Biochemist: The target is a UTRA domain-containing protein from Actinomycetes.

Target sequence: MTTDAPTGLLHLLSVGKEKELILRVHGTMPAAERLVSWMEQGAVVSLQVSHEGEPGTFTYVVNFRHVVAARFAPYARTRISSF

Starting nanobody, numbered sequentially: QVQLVESGGGPVEAGGSLRLSCAASGRTSSILLMAWFRQAPGKEREFLSVLDWSSGAASIADSVKGRFTMSRDPAKITVYLQMNGLKPEDTAVYYCAAARGGPYVELNANNPDLDWGQGTQVTVSS

Folding the sequences together gives this model.
């Protein structure tokens, strides 16, 4: 069962995709500079995420070499449908 | 701190299989993730796989997906890397890593929050 609300939503746009992948991220918020660095380096990063309507969190691994745009939206300021 | 000892490496013919083990000791209750990397001569360490310690769920890098799988034995505080269909380009030193930080972890050799084993050599002959 999920014990904490997500910290915010991480929006990722991958090469060749028209729609963003939106991840419900838990824990420490990544700074914008960190996201830029991950994209520049093609970093592989594990995140703790959740699905709407399901208890608990799980590890989601992103390879930032395929990400062309990323942003983090703090949860309290955004109402986003997850996909 | 967590001490990690890899084993199971060695010579193997192309097309063969090996199972690597990594046993953790020390402050193991703080482990959140365990991971496998490899480093071929003259190359940087390459991420291969990561396992969420609490759930046992694993993610595998695209470059080896379908050939390598990762698993654990929680009673022995040990993770495994099953490597099938080995190719000469898989020749490398294979490293185990453990992360105590969270909630996001950069899976690269320069992350100071990773504890590392000393590695085990895998040599794949053609």
């Amino acid at each position: 069962m999920t014990t904490d609300a997500p910290t915010g939503l991480l929006h990722l746009l991958s090469v060749g995709k028209e729609k963003e992948l939106i991840l419900r991220v838990h824990g420490t918020m990544p700074a914008a500079e960190r996201l830029v660095s991950w994209m520049e380096q093609g970093a592989v990063v594990s995140l703790q995420v959740s699905h709407e309507g399901e208890p608990g969190t799980f590890t989601y691994v992103v390879n930032f070499r395929h990400v062309v745009a990323a942003r983090f939206a703090p949860y309290a300021r955004t109402r986003i449908s997850s996909f | 701190q967590v001490q990690l000892v890899e084993s199971g490496g060695g010579p193997v013919e192309a097309g063969g299989s090996l199972r690597l083990s990594c046993a953790a000791s020390g402050r193991t209750s703080s482990i959140l993730l365990m991971a496998w990397f490899r480093q071929a001569p003259g190359k940087e360490r390459e991420f291969l796989s990561v396992l969420d310690w609490s759930s046992g769920a694993a993610s595998i890098a695209d470059s080896v997906k379908g050939r390598f799988t990762m698993s654990r034995d929680p009673a022995k505080i040990t993770v495994y890397l099953q490597m099938n269909g080995l190719k000469p380009e898989d020749t490398a030193v294979y490293y185990c890593a453990a992360a105590r930080g969270g909630p996001y972890v950069e899976l690269n050799a320069n992350n100071p929050d990773l504890d590392w084993g000393q590695g085990t050599q895998v040599t794949v002959s053609s």

Structural biologist: All structures and binding effects here are computed, not measured.

Biochemist: What does the nanobody mutation D113E do?

Structural biologist: Asp113, in CDR3, has no stable contact with the target. Predicted affinity is essentially unchanged. Glu113 makes none either, and we keep the starting sequence as the working design.

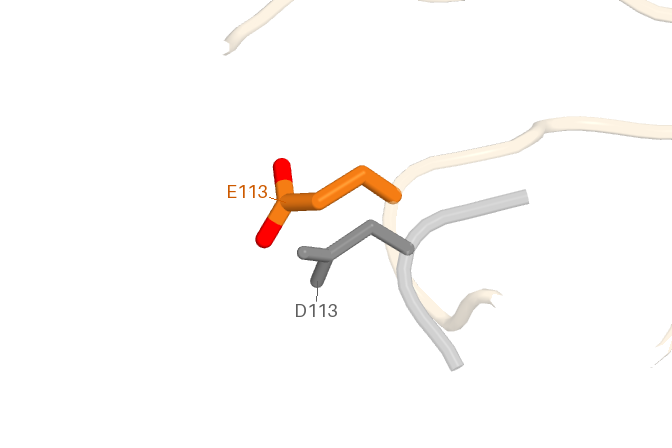
D113E, with no target residue close enough to draw; close-ups show old side chains in gray, new ones in orange and target residues in blue. Only one of the repeated predictions is pictured each time, with dashes for its possible hydrogen bonds; only those that persist from model to model count as bonds in the text.

Biochemist: And S54R with Y104W?

Structural biologist: Ser54 in CDR2 has no steady partner, while Tyr104 in CDR3 rests against target Pro30 and Trp38. The modelled interface improves, and this becomes the working design. Trp104 keeps both contacts and donates a hydrogen bond to the target's Thr28 backbone; Arg54 gains nothing firm. The indole may help, but the mutations aren't separated.

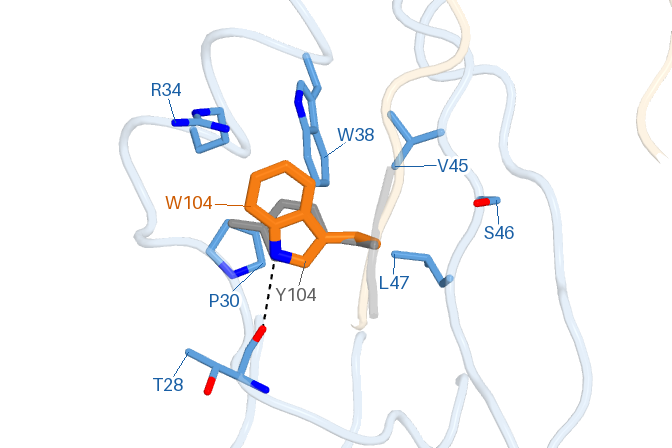
Y104W, with target Thr28, Pro30 and Trp38.

Biochemist: What about L32D, in CDR1?

Structural biologist: Leu32 lies against target Gln48. The mutation is computed to be favorable and is carried forward. Asp32 has no lasting target contact, so the contacts don't explain the gain.

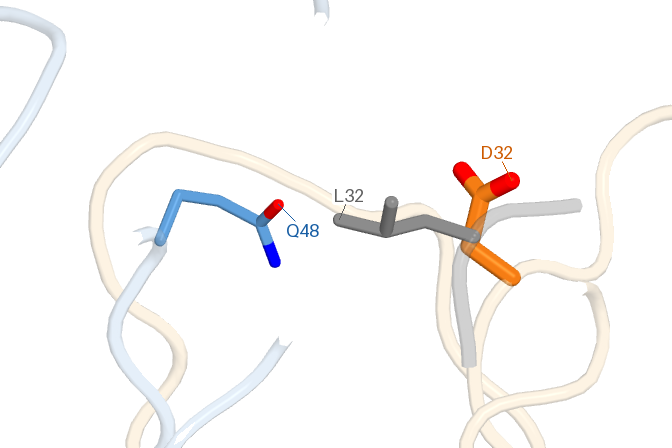
L32D, with target Gln48.

Biochemist: How does D52A fare?

Structural biologist: Asp52, in CDR2, touches and hydrogen-bonds to Thr59 on a target strand. Predicted affinity is much lower. Alanine only grazes Thr59 and has no side-chain acceptor, so the missing bond probably matters.

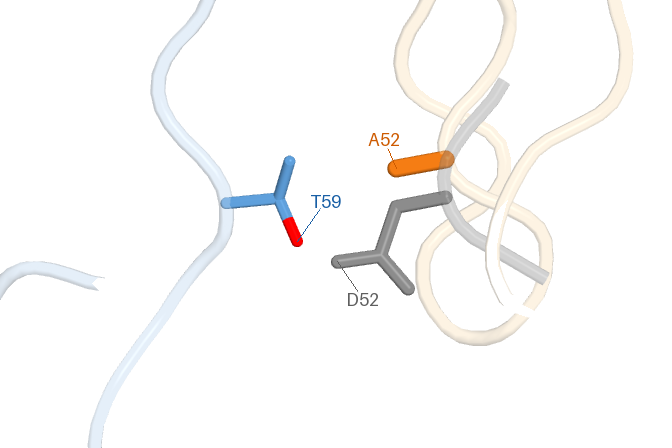
D52A, with target Thr59.

Biochemist: S30N?

Structural biologist: Ser30, in CDR1, doesn't engage the target. The predicted effect is neutral. Asn30 doesn't engage it either, and serine stays.

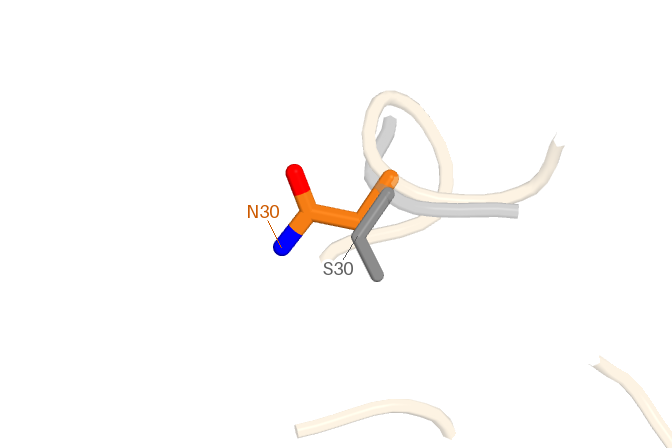
S30N, with no target residue in range.

Biochemist: Suppose A99I accompanies D113E.

Structural biologist: Neither CDR3 residue has a steady target contact. The mutant scores far below the working design, and gains no contacts. Since D113E alone was neutral earlier, I suspect the bulkier Ile99 disturbs the loop's shape.

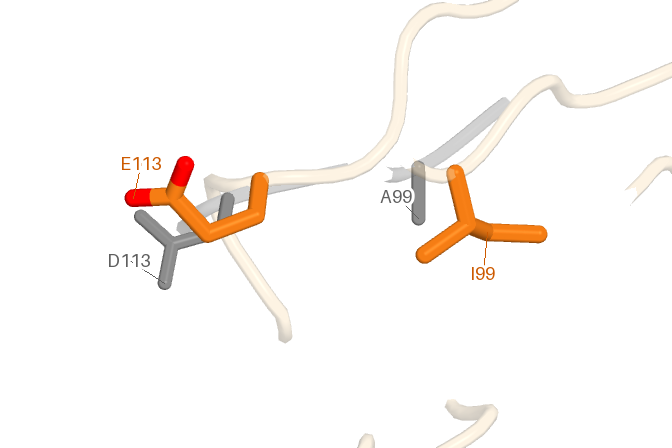
A99I and D113E, with no target residue in range.

Biochemist: What about D52G, G101D and L107Q together?

Structural biologist: Asp52 bonds to target Thr59. In CDR3, Gly101 brushes target Met1, and Leu107 meets target Val44 through both its side chain and backbone hydrogen bonding. The predicted effect is strongly negative. No reliable binding arrangement emerges. Losing the aspartate and making a hydrophobic contact polar could both contribute.

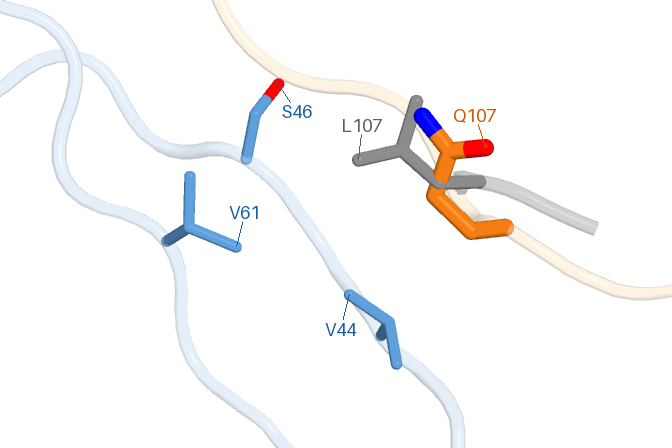
L107Q laid onto the earlier design's pose, with target Val44, Ser46 and Val61.

Biochemist: And D52N?

Structural biologist: It swaps the carboxylate facing target Thr59 for a similarly sized amide. The modelled interface deteriorates. Asn52 still bonds to Thr59, but packs less against it, and the nanobody's Trp104 loses its bond to target Thr28. A neutral amide may anchor the binder less firmly.

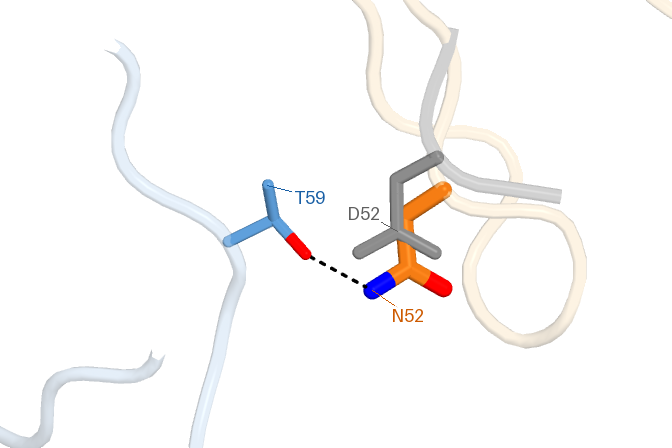
D52N, with target Thr59.

Biochemist: How about G102Q, P103N and V105I in CDR3?

Structural biologist: Gly102 skims target Met1 and Gln48. Pro103 sits against target Gly27 and makes a backbone hydrogen bond with Gln48, as Val105 does with Ser46. The combination is computed to be very unfavorable. Gln102 makes only glancing contacts, Ile105 keeps the Ser46 bond, and Asn103 bonds to Thr28 instead of Gln48. Neighboring Trp104 leaves Pro30. Glycine and proline may set a loop shape that new hydrogen bonds can't replace.

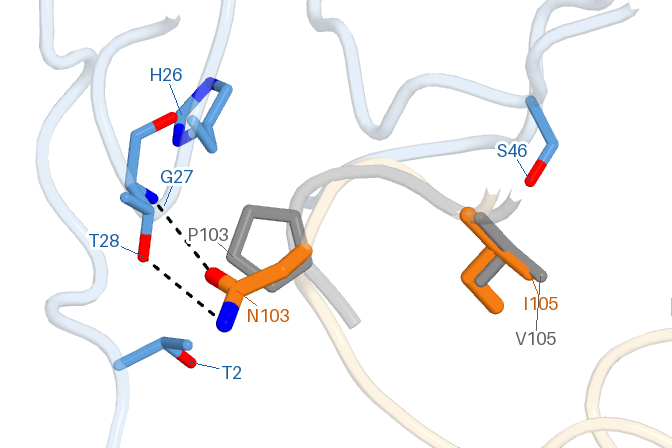
P103N and V105I, with target Gly27, Thr28 and Ser46.

Biochemist: What does L107I do?

Structural biologist: Leu107 lies against target Val44, backbone bonded to backbone. Predicted affinity is far lower. Ile107 retains both interactions, so they offer no explanation. Perhaps branching next to the backbone fits poorly here.

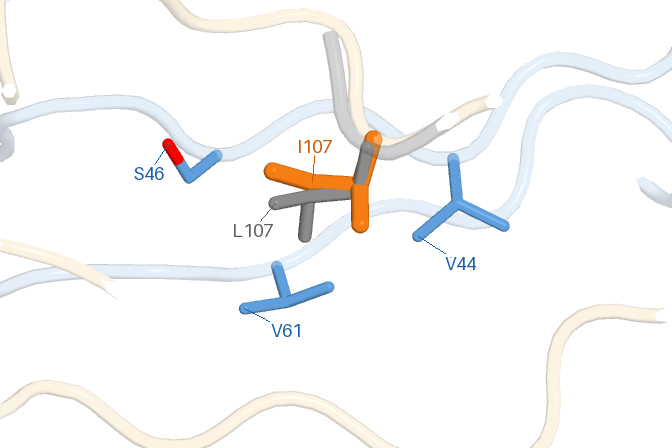
L107I, with target Val44, Ser46 and Val61.

Biochemist: And S30D with W104Y?

Structural biologist: Ser30 has no partner; Trp104 contacts target Pro30, Trp38 and the Thr28 backbone. The mutant scores level with the working design, which stays. Asp30 makes no contact, while Tyr104 loses the hydrogen bond but nestles against Met29, Pro30 and Trp38. Either aromatic seems to suit this nonpolar patch.

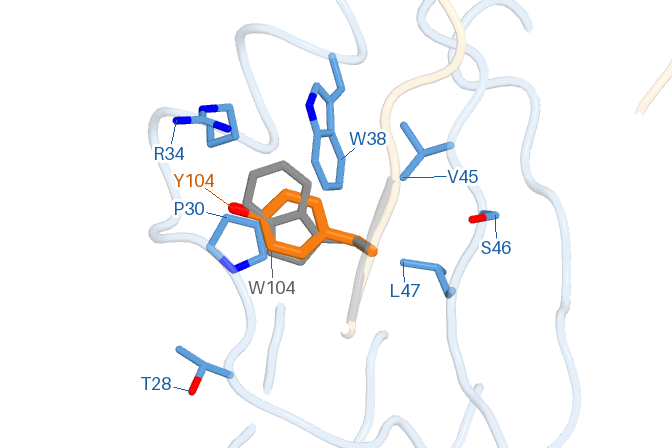
W104Y, with target Thr28, Pro30 and Trp38.

Biochemist: R54S, S59A and E106D?

Structural biologist: In CDR2, Arg54 grazes target Gln48 and Thr57, and Ser59 touches target Val61. Glu106, in CDR3, forms a salt bridge with Arg34 and both bonds to and leans on Trp38, in a target helix. The modelled interface deteriorates sharply. Ser54 has no partner, Ala59 keeps Val61, and Asp106 loses the salt bridge and hydrogen bond. Aspartate is probably too short, though it isn't tested alone.

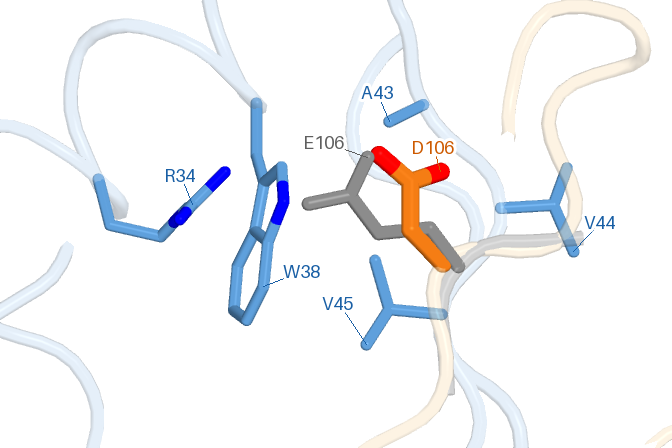
E106D, with target Arg34, Trp38 and Val44.

Biochemist: What happens with S59Y, G101E and L107Y?

Structural biologist: The old residues meet target Val61, Met1 (faintly) and Val44, respectively. Predicted affinity hardly moves, so none is kept. Tyr59 stays on Val61, Glu101 bonds to the Met1 and Thr2 backbone, and Tyr107 spreads along Val44, Val45 and Ser46, bonding to that serine. But nanobody Val50 leaves Val61 and Trp104 loses its Thr28 bond, perhaps offsetting the gains.

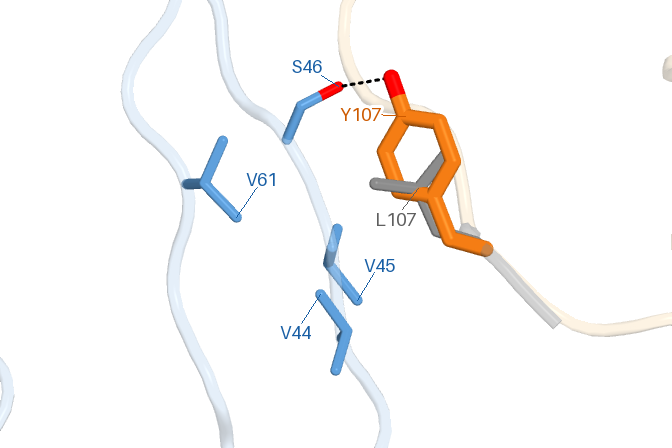
L107Y, with target Val44, Val45, Ser46 and Val61.

Biochemist: And L107Y paired with D52F?

Structural biologist: That replaces the partners of target Val44 and Thr59. The mutant scores far below the working design, and its placement on the target is uncertain. Tyr107 was tolerated in the previous combination, so the likelier cause is Phe52, bulky and unable to hydrogen-bond to Thr59.

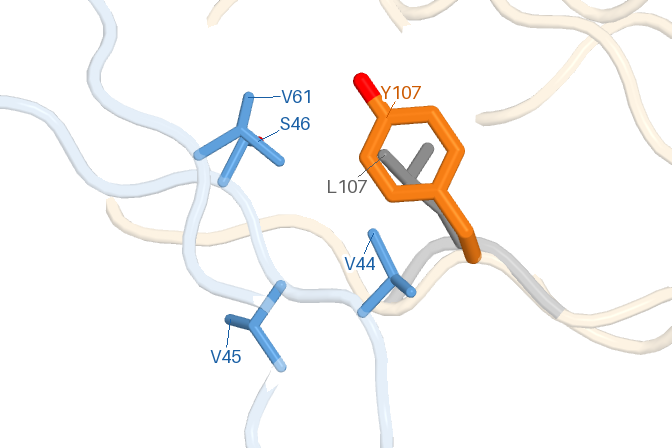
L107Y, with target Val44, Val45, Ser46 and Val61.

Biochemist: What of L33R, V105T and E106G?

Structural biologist: Leu33, in CDR1, brushes target Ser46 and Thr59; Val105 bonds to the Ser46 backbone; Glu106 holds Arg34 and Trp38. The predicted effect is heavily negative, with no dependable model of the complex. Glycine cannot supply glutamate's side-chain interactions, a plausible cause among several.

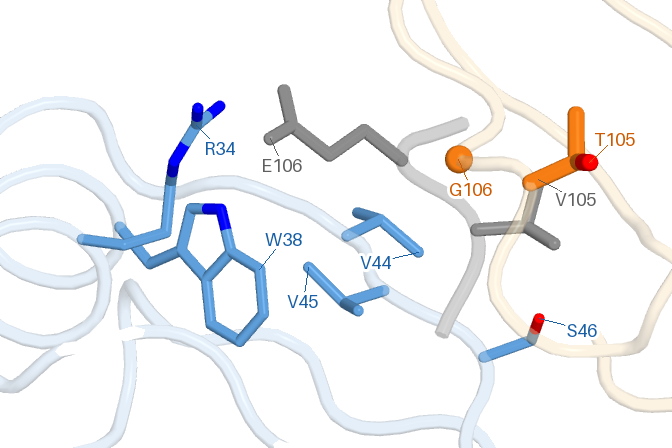
E106G and V105T laid onto the earlier design's pose, with target Arg34, Trp38 and Ser46.

Biochemist: And V105T alone?

Structural biologist: Val105 pairs with target Ser46 through its backbone. The mutation is computed to be neutral, and valine stays. Similarly shaped Thr105 keeps that bond, though nanobody Val50 slips off target Val61. This points to L33R or E106G in the previous mutant.

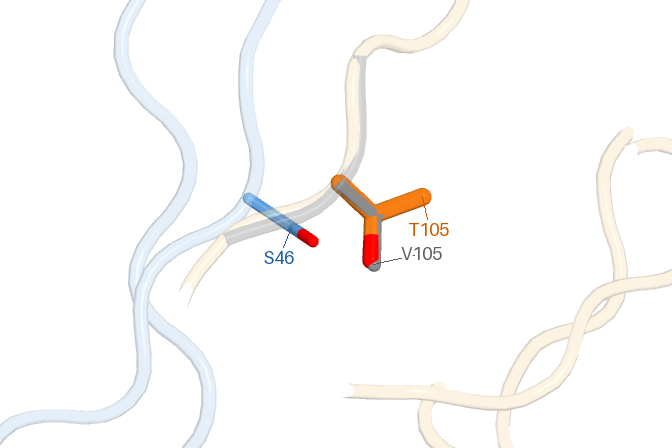
V105T, with target Ser46.

Biochemist: How do R54L and V105N fare?

Structural biologist: Arg54 lightly touches target Gln48 and Thr57, and Val105 has its Ser46 backbone bond. Predicted affinity is much lower, and the binder can't be placed with confidence. Asparagine favors strand geometry less than valine or threonine does, but losing Arg54 could also matter.

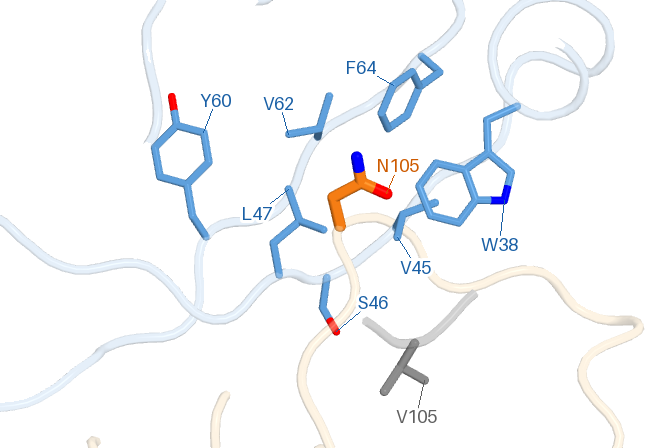
V105N laid onto the earlier design's pose, with target Trp38, Val45, Ser46 and Leu47.

Biochemist: What about I31R, L107F and L114F?

Structural biologist: Ile31 in CDR1 and Leu114 in CDR3 lack steady target contacts, while Leu107 sits on target Val44. The mutant scores above the working design and replaces it. Phe107 keeps the backbone bond and covers both Val44 and Ser46; Arg31 and Phe114 find no partner. The broader ring may help, though it isn't isolated.

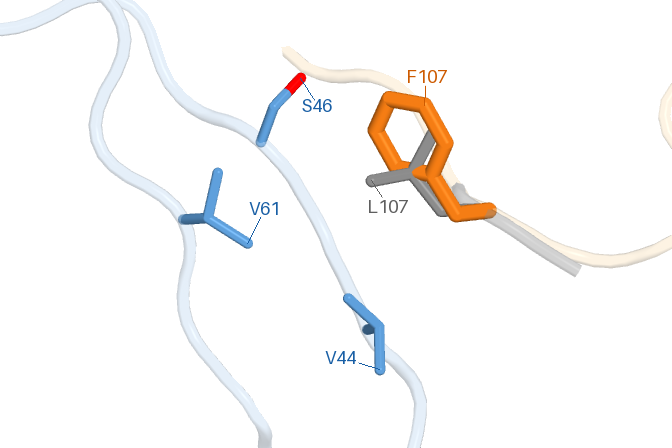
L107F, with target Val44, Ser46 and Val61.

Biochemist: And D52N in this background?

Structural biologist: Asp52 still touches and bonds to target Thr59. The predicted effect is negative. Asn52 merely skims Gln48 and Thr59, and the nanobody's framework Asp62 loses a hydrogen bond to target His66. Again the carboxylate seems to steady the wider interface.

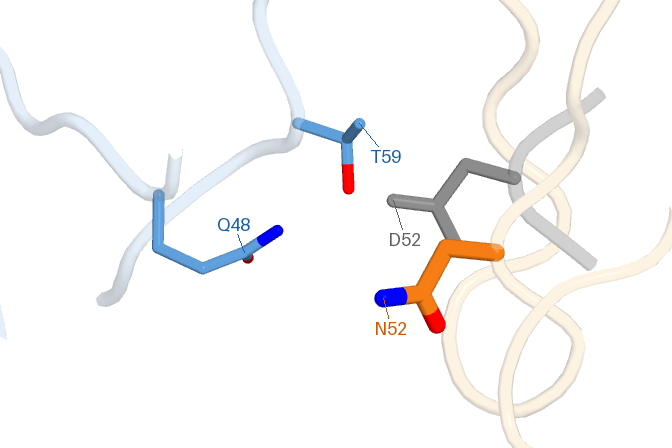
D52N, with target Gln48 and Thr59.

Biochemist: Which design is best overall?

Structural biologist: The one carrying I31R, L32D, S54R, Y104W, L107F and L114F. Its predicted affinity is far higher than the starting nanobody's, and its interface is modelled with confidence.

Final sequence: QVQLVESGGGPVEAGGSLRLSCAASGRTSSRDLMAWFRQAPGKEREFLSVLDWRSGAASIADSVKGRFTMSRDPAKITVYLQMNGLKPEDTAVYYCAAARGGPWVEFNANNPDFDWGQGTQVTVSS

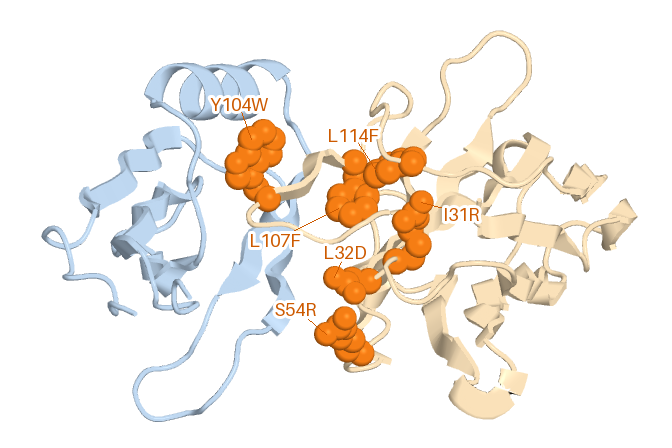
The whole final complex, with the target pale blue, the binder pale orange and side chains that differ from the start as orange spheres.

Biochemist: So what does this target want from a binder?

Structural biologist: The predictions favor a CDR3 running along a target strand, with backbone bonds from Pro103, Val105 and Phe107 to target Gln48, Ser46 and Val44. They favor an aromatic at 104 against target Pro30 and Trp38, and glutamate at 106 to reach Arg34 and Trp38. Position 105 accepts valine or threonine. Position 107 accommodates leucine or an aromatic, with phenylalanine in the best design.

Outside CDR3, they favor aspartate at 52, facing target Thr59, and at 32, for reasons the contacts don't reveal. Nanobody Phe47, Ser59 and Asp62 add contacts with target Val44, Val61 and His66.

They argue against replacing Asp52, even with asparagine, and against isoleucine at 107. On weaker evidence from combined mutations, they also discourage shortening Glu106, enlarging Ala99 or replacing Gly102 and Pro103.